Designing a helical binder for a cupin protein

The chemical problem at this site was one of mixed character. On the target, a cupin type-2 domain-containing protein from Burkholderiaceae, nonpolar side chains lay among charged and polar ones, mostly on loops. A binder had to cover the greasy patches without leaving the neighbouring polar groups unpaired.

Target sequence: MSELAIDKPGFFKKDELPTQVNQAQMVQQLLTGRNGMVVWSKIKAGTFTAAHTHHNEQITWVISGRMDFRLGDEKRTCVAGDLLLIPGNVEHEVLYVDECEIIEFFTPPRLDLFPAAAHSVFGI

Starting binder, 67 residues: MSAARRKRIKMLRNIVAWYKKFIAAVKAFIKKYKGKRPKLVKVLEEMLEEYQEKLKSFIRQLEEAES

Backbone model:
Amino acid sequence: MSELAIDKPGFFKKDELPTQVNQAQMVQQLLTGRNGMVVWSKIKAGTFTAAHTHHNEQITWVISGRMDFRLGDEKRTCVAGDLLLIPGNVEHEVLYVDECEIIEFFTPPRLDLFPAAAHSVFGI
Amino acid sequence: MSAARRKRIKMLRNIVAWYKKFIAAVKAFIKKYKGKRPKLVKVLEEMLEEYQEKLKSFIRQLEEAES
Repeated sequence: MSELAIDKPGFFKKDELPTQVNQAQMVQQLLTGRNGMVVWSKIKAGTFTAAHTHHNEQITWVISGRMDFRLGDEKRTCVAGDLLLIPGNVEHEVLYVDECEIIEFFTPPRLDLFPAAAHSVFGI
Repeated sequence: MSAARRKRIKMLRNIVAWYKKFIAAVKAFIKKYKGKRPKLVKVLEEMLEEYQEKLKSFIRQLEEAES
């Protein structure tokens, strides 16, 4: 299945989406539309995503595992069933205490997450 | 310069950098699929135009904040 299928309507099965492994060793499957993206991630216990911002608004849905999340100045331990809204440009960081599974939504899409975009941007 | 102005300038710089990164990703996909998937390339070209205009708008805001 092509990594981009935004030129027509379609039906998808998660398990048929291309699987990638990012630099943090997260196993991911992505589906992007023109205006939004969903990312499924499986993340090893002990993984730390350092404080950062991005313009994308993000919604994270915790499917399994425990993670210690900081949104701006607020900290919370998140577990299965919890949802997080991270407005654009709000600093956040997370420690994945257990092996975790999450589903994340981004608007606009994070096209830079695809391997074709991450390194093909003129080597910069 | 006030702390509030400094924080706004930092935020705008991050937004401009993000738009540049997003536009670069769109251009990479256009290059990859040009001549192969014309309908997809057309959608990507429309996205490129939209985000280039948004980038220009944020660059103007940053220039105003820094002046």

The binder's first helix ran past target His55, Leu111 and Leu4, and its second past target Ile6, Asp7 and Arg34. Each variant was compared with the reference, the best design so far, and all changes were to the binder. The structures and binding effects are computational predictions that only experiments could confirm.

With I15Y, F22M and F29I, the first variant ranked level with the start, which remained the reference. Ile29 kept target Ala116 and gained Ala117 but lost Glu3, Leu4 and Phe114. Met22 traded target Pro109 for Arg110 and Asp112, while Tyr15 lost target Asn89. Gains and losses may have cancelled.

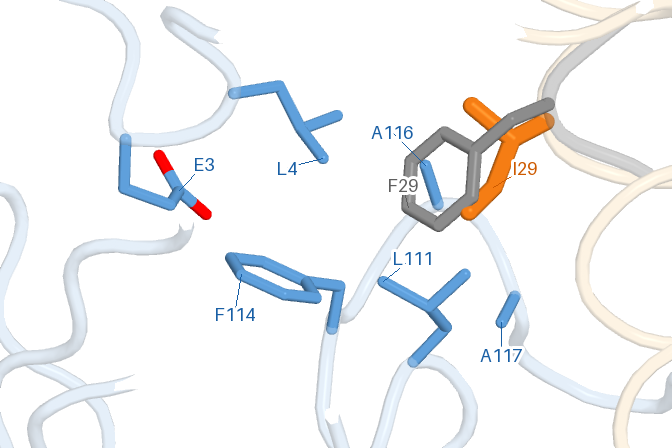
F29I near target Leu4, Phe114, Ala116 and Ala117, with the old side chain gray, the new one orange and target residues blue. These views use one predicted model apiece and draw its polar contacts as dashes; some don't hold up in repeat predictions, and the text doesn't count them.

F22Q, K32H and F58Y came out ahead in the prediction and were carried forward. Phe22 had rested against target Pro109 and Leu111, whereas Gln22 hydrogen-bonded to Asp112 and the Leu111 backbone, polar groups that a phenyl ring cannot satisfy. His32 lost the salt bridge to target Glu3, but binder Tyr33 now hydrogen-bonded to Glu3 and the Leu4 backbone. Tyr58 retained target His55. The new bonds plausibly helped, though no change was isolated.

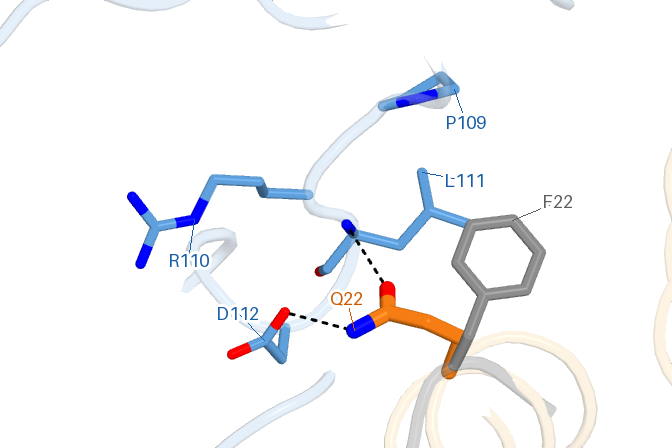
F22Q beside target Leu111 and Asp112.

K21I, Q22Y and S57D left predicted affinity about the same, and the reference stood. Tyr22 exchanged the glutamine's bonds for one to target Asn56, which binder Trp18 lost. Ile21 moved from target Asp112 and Phe122 to Val121, and position 57 stayed clear of the target.

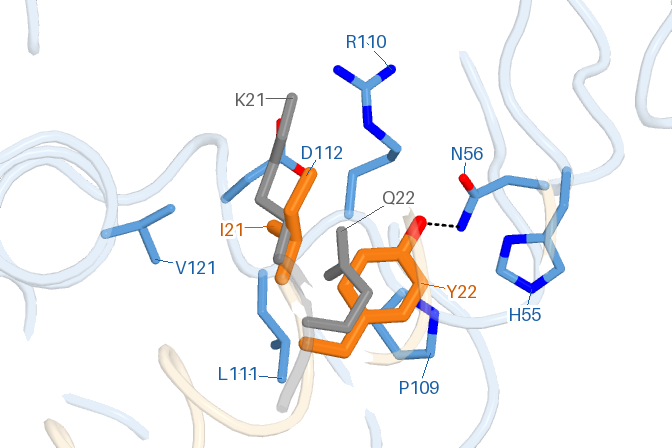
Q22Y and K21I near target Asn56, Asp112 and Val121.

The combination Y19Q, A25E and L40V scored below the reference. Gln19 lost the tyrosine's hydrogen bond and packing with target His55. Glu25 left target Leu111 for Asp112, bringing like charges together, a possible cost. Val40 kept the leucine's neighbours but not its backbone hydrogen bond to target Asp7.

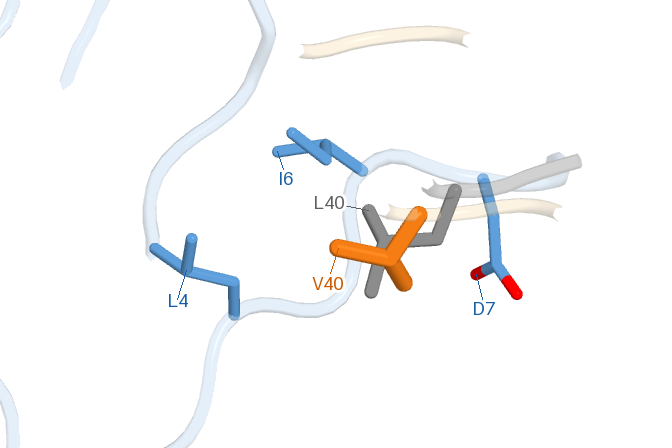
L40V beside target Leu4, Ile6 and Asp7.

Predicted affinity fell with K39N, L40F and E50L, and the complex could not be modelled reliably. Lys39 had only grazed target Asp7, so the likelier causes were the bulkier replacement for Leu40, against target Leu4 and Ile6, or the removal of Glu50's salt bridge to target Arg34.

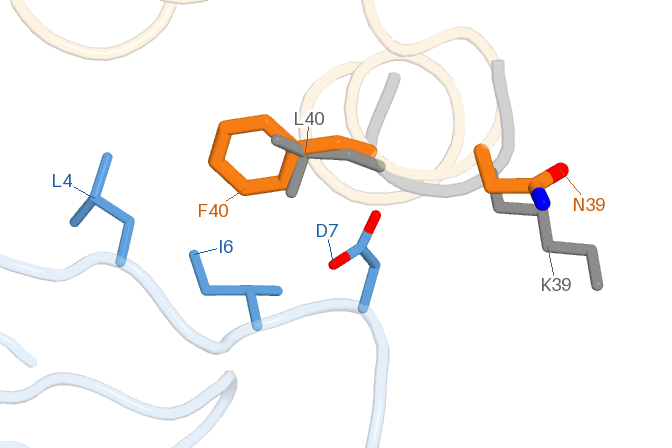
L40F and K39N near target Leu4, Ile6 and Asp7.

W18G, Q22D and Y58F ranked alongside the reference without replacing it. Gly18 gave up nearly all the tryptophan's contact with target His54, His55, Asn56 and Pro108, and Phe58 left His55. Asp22 hydrogen-bonded to target His55 but sat near the like-charged Asp112. The contacts do not explain why so much loss was tolerated.

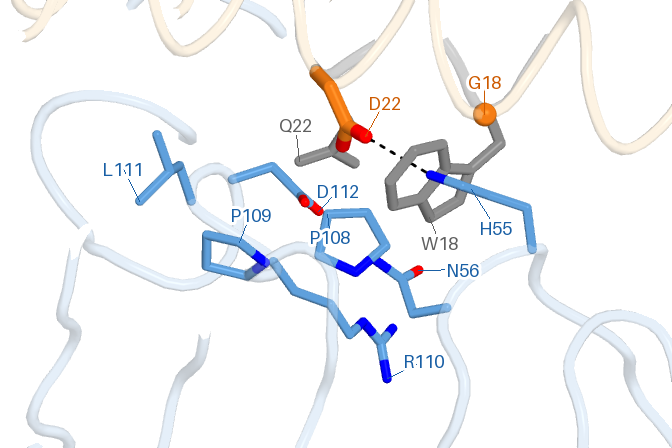
Q22D and W18G near target His55, Asn56, Pro108 and Asp112.

M11Y, E46I and E50A scored far below the reference, with no dependable binding arrangement. Met11 had lain against target Asn89. The other changes removed acidic groups near target Arg34, perhaps leaving its positive charge unpartnered.

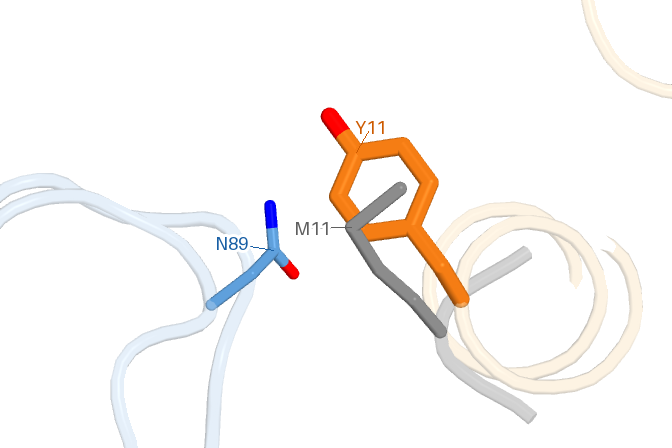
M11Y beside target Asn89.

The variant carrying I15L, A24T and A25P came out behind in the prediction. Leu15 kept target His55 but lost Asn89, and Thr24 lost target Val121. Pro25 still touched target Leu111, but proline lacks the backbone NH that a helix needs, and distortion might explain why binder Trp18 and Tyr19 also lost contacts.

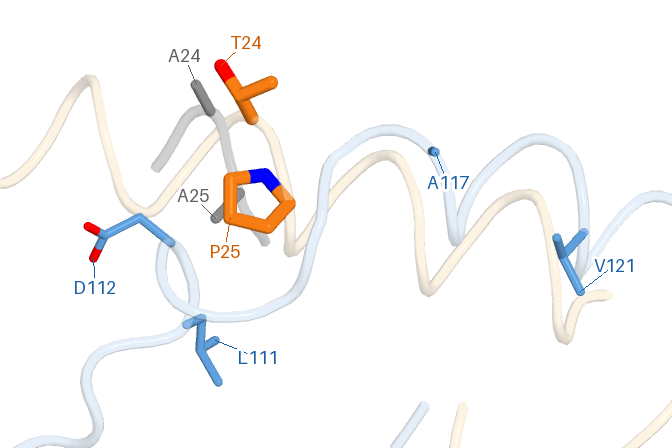
A25P and A24T near target Leu111 and Val121.

Y33K, V43K and E50Q ranked much lower, and the binder's placement became uncertain. Tyr33 had engaged target Glu3 and Leu4, and Val43 had covered target Ile6, roles for which a charged lysine seemed ill suited. Gln50 preserved the glutamate's shape but not its charge.

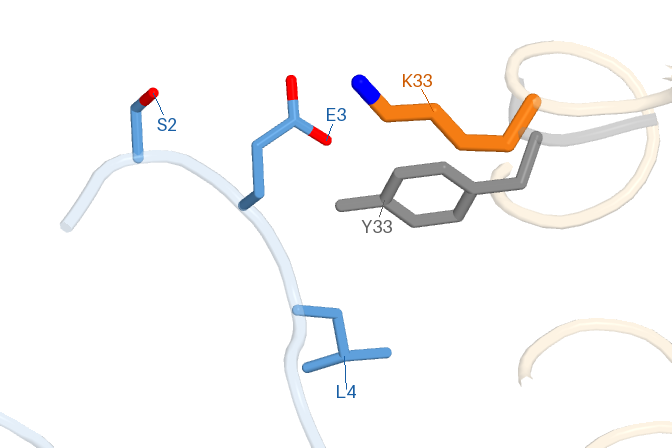
Y33K near target Ser2, Glu3 and Leu4, with the variant overlaid on the reference's pose.

For Y33L, L44F and E50F, predicted affinity fell sharply and no trustworthy complex emerged. Leucine had no hydroxyl to replace Tyr33's hydrogen bonding, Phe44 added bulk where Leu44 had met target Leu4, and Phe50 could not form a salt bridge with target Arg34.

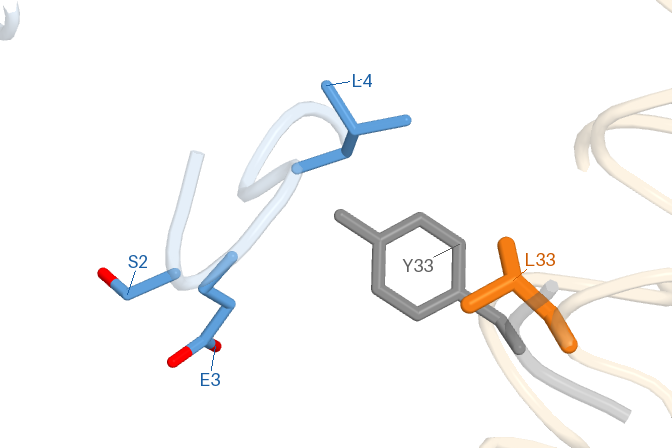
Y33L beside target Glu3 and Leu4.

I15P, Y33R and E46K came out far behind in the prediction, without a credible pose. Proline may have disrupted the helix where Ile15 had met target His55 and Asn89. Arg33 displaced the tyrosine ring from its place by target Leu4, and Lys46 put a positive charge near target Arg34.

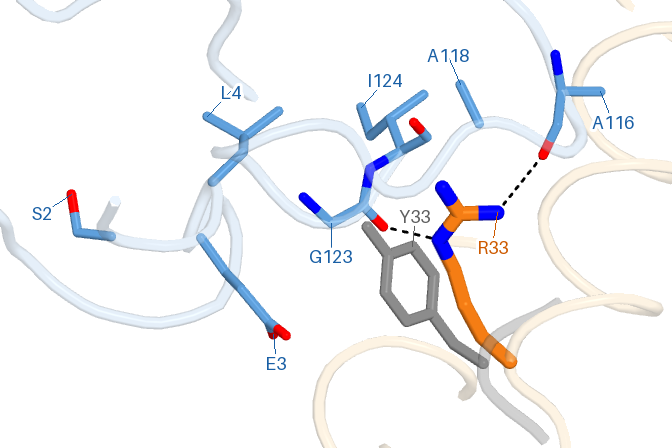
Y33R with target Glu3, Leu4 and Ala116.

Changing I15M, F29Y and E46M together also scored far lower and left the pose unresolved. Phe29 had sat among target Leu4, Phe114 and Ala117, nonpolar surroundings that may have resisted an added hydroxyl. The methionines altered the contact with target His55 and Asn89 and removed a charge near Arg34, so the cause remained open.

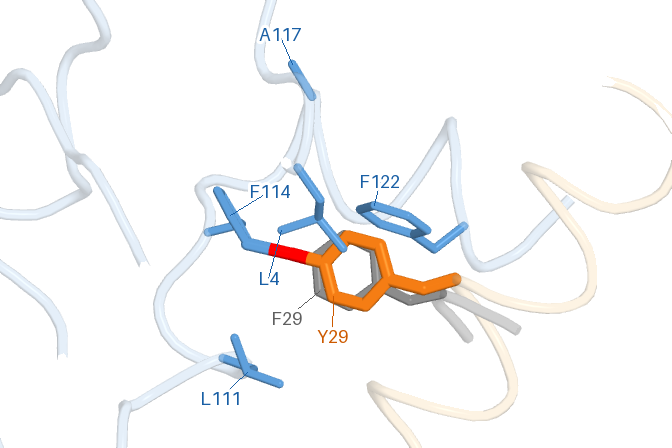
F29Y among target Leu4, Leu111, Phe114 and Ala117.

K21H, Q22R and R37N brought a steep fall in predicted affinity, again with no reliable placement. Arg37 had formed salt bridges with target Glu3 and Asp7 and bonded to the Leu4 backbone, a span that short, neutral asparagine was unlikely to match. The other changes replaced residues that had met target Asp112.

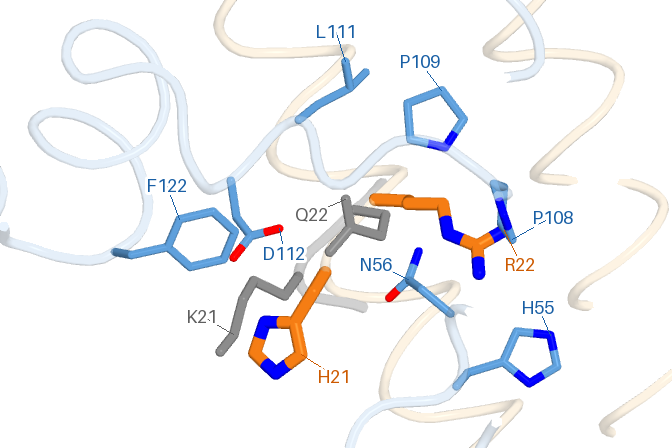
Q22R and K21H near target Leu111, Asp112 and Phe122.

The variant with Y19F, A24P and Y33N ranked lower. Phe19 still lay against target His55 but could not hydrogen-bond to it. Pro24 lost target Val121 and may have strained the helix. Asn33, though polar, held neither target Glu3 nor Leu4, suggesting that reach mattered.

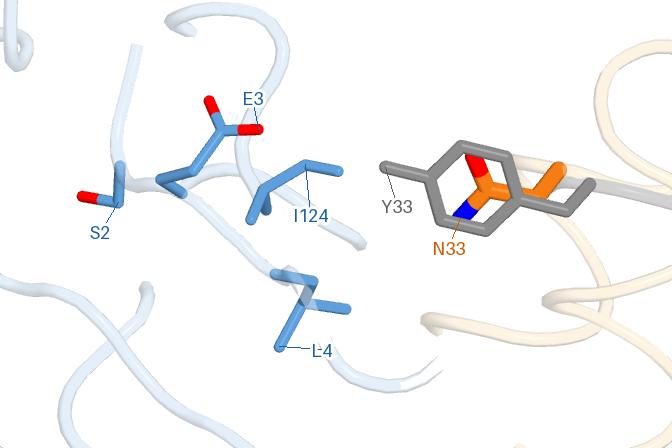
Y33N near target Ser2, Glu3 and Leu4.

A28E, F29Y and L40F scored below the reference. Glu28, like the alanine, made only marginal contact. Tyr29 left target Leu4 and Phe114 for Leu111 and His119, bonding to the Leu111 backbone. Phe40 lost target Leu4 and Asp7, and binder Tyr33 lost its hold too, so the larger side chains seemed to loosen the grip on the target's N-terminal segment.

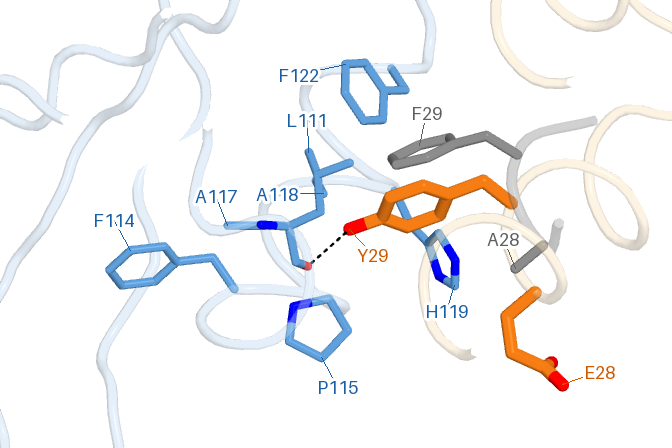
F29Y and A28E near target Leu111, Phe114 and His119.

With L40F, E46Q and Y51F, predicted affinity fell. Gln46 gained a hydrogen bond to target Arg34, and position 51 remained peripheral. Phe40 touched target Leu4 and Ile6 but lost Asp7, while binder Tyr33 lost its bond to target Glu3. The ring may have fitted less well than leucine.

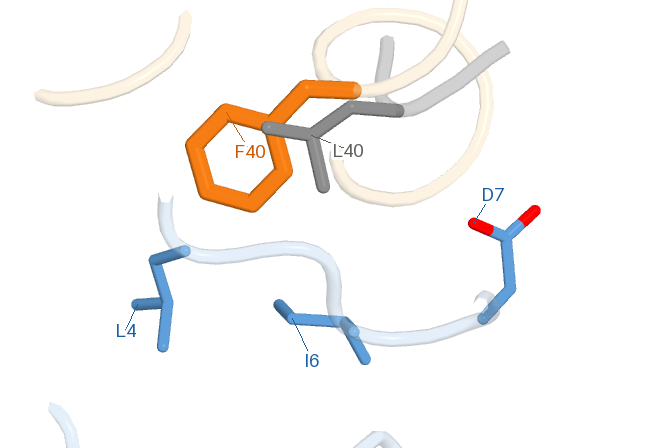
L40F against target Leu4, Ile6 and Asp7.

K10R, F29L and E46Q scored far above the reference and took its place. Leu29 kept target Leu4 and Ala117, gave up Phe114, and gained Leu111 and Ala116. Binder Ala28 and His32 also settled against those target alanines, although Arg37 lost its salt bridge to target Glu3. Arg10 made no lasting contact, and Gln46 only brushed target Arg34. A closer fit around the smaller leucine was the most plausible explanation, but it was not tested alone.

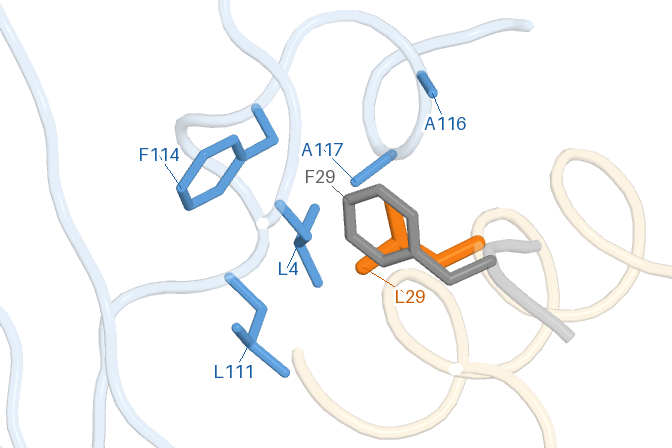
F29L among target Leu4, Leu111, Phe114, Ala116 and Ala117.

Against this new reference, R37Q, K39R and M47E ranked much lower. Gln37 lost both the salt bridge to target Asp7 and the bond to the Leu4 backbone. Glu47, despite its complementary charge, scarcely reached target Arg34, against which methionine had packed. Added contacts from Arg39 to target Asp7 and Gln46 to target Arg34 apparently did not compensate.

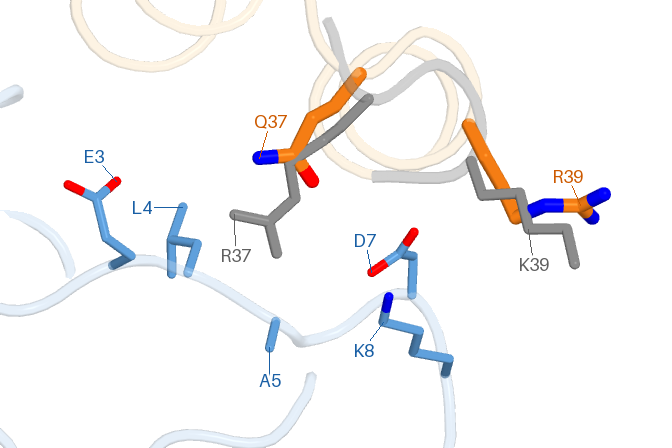
R37Q and K39R near target Leu4, Asp7 and Lys8.

The best design therefore carried K10R, F22Q, F29L, K32H, E46Q and F58Y. It ranked far above the start, with a confidently predicted interface.

Final binder: MSAARRKRIRMLRNIVAWYKKQIAAVKALIKHYKGKRPKLVKVLEQMLEEYQEKLKSYIRQLEEAES

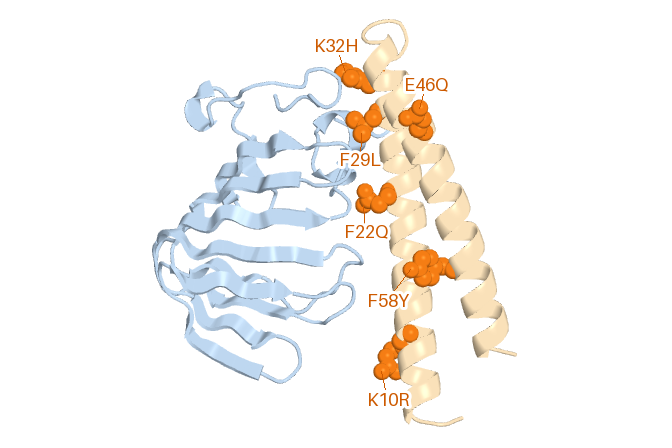
The final complex, with the target pale blue, the binder pale orange and side chains that differ from the start as orange spheres.

Because changes always came in groups, the lessons are inferences. The predictions favored compact nonpolar packing: binder Leu29 among target Leu4, Leu111, Ala116 and Ala117, Leu40 and Val43 over target Ile6, and Met47 against target Arg34. Around this they favored polar side chains with sufficient reach, namely binder Tyr33 for target Glu3 and the Leu4 backbone, Arg37 for that backbone and Asp7, and Glu50 for Arg34. Every variant replacing one of those three ranked lower. Binder Gln22 suited target Asp112 and the Leu111 backbone, although variants with tyrosine or aspartate there held level, and even the broad contact of binder Trp18 could be lost in one combination. The predictions argued against proline within the first helix, tyrosine at binder position 29, phenylalanine at 40, and removing the negative charge at 50.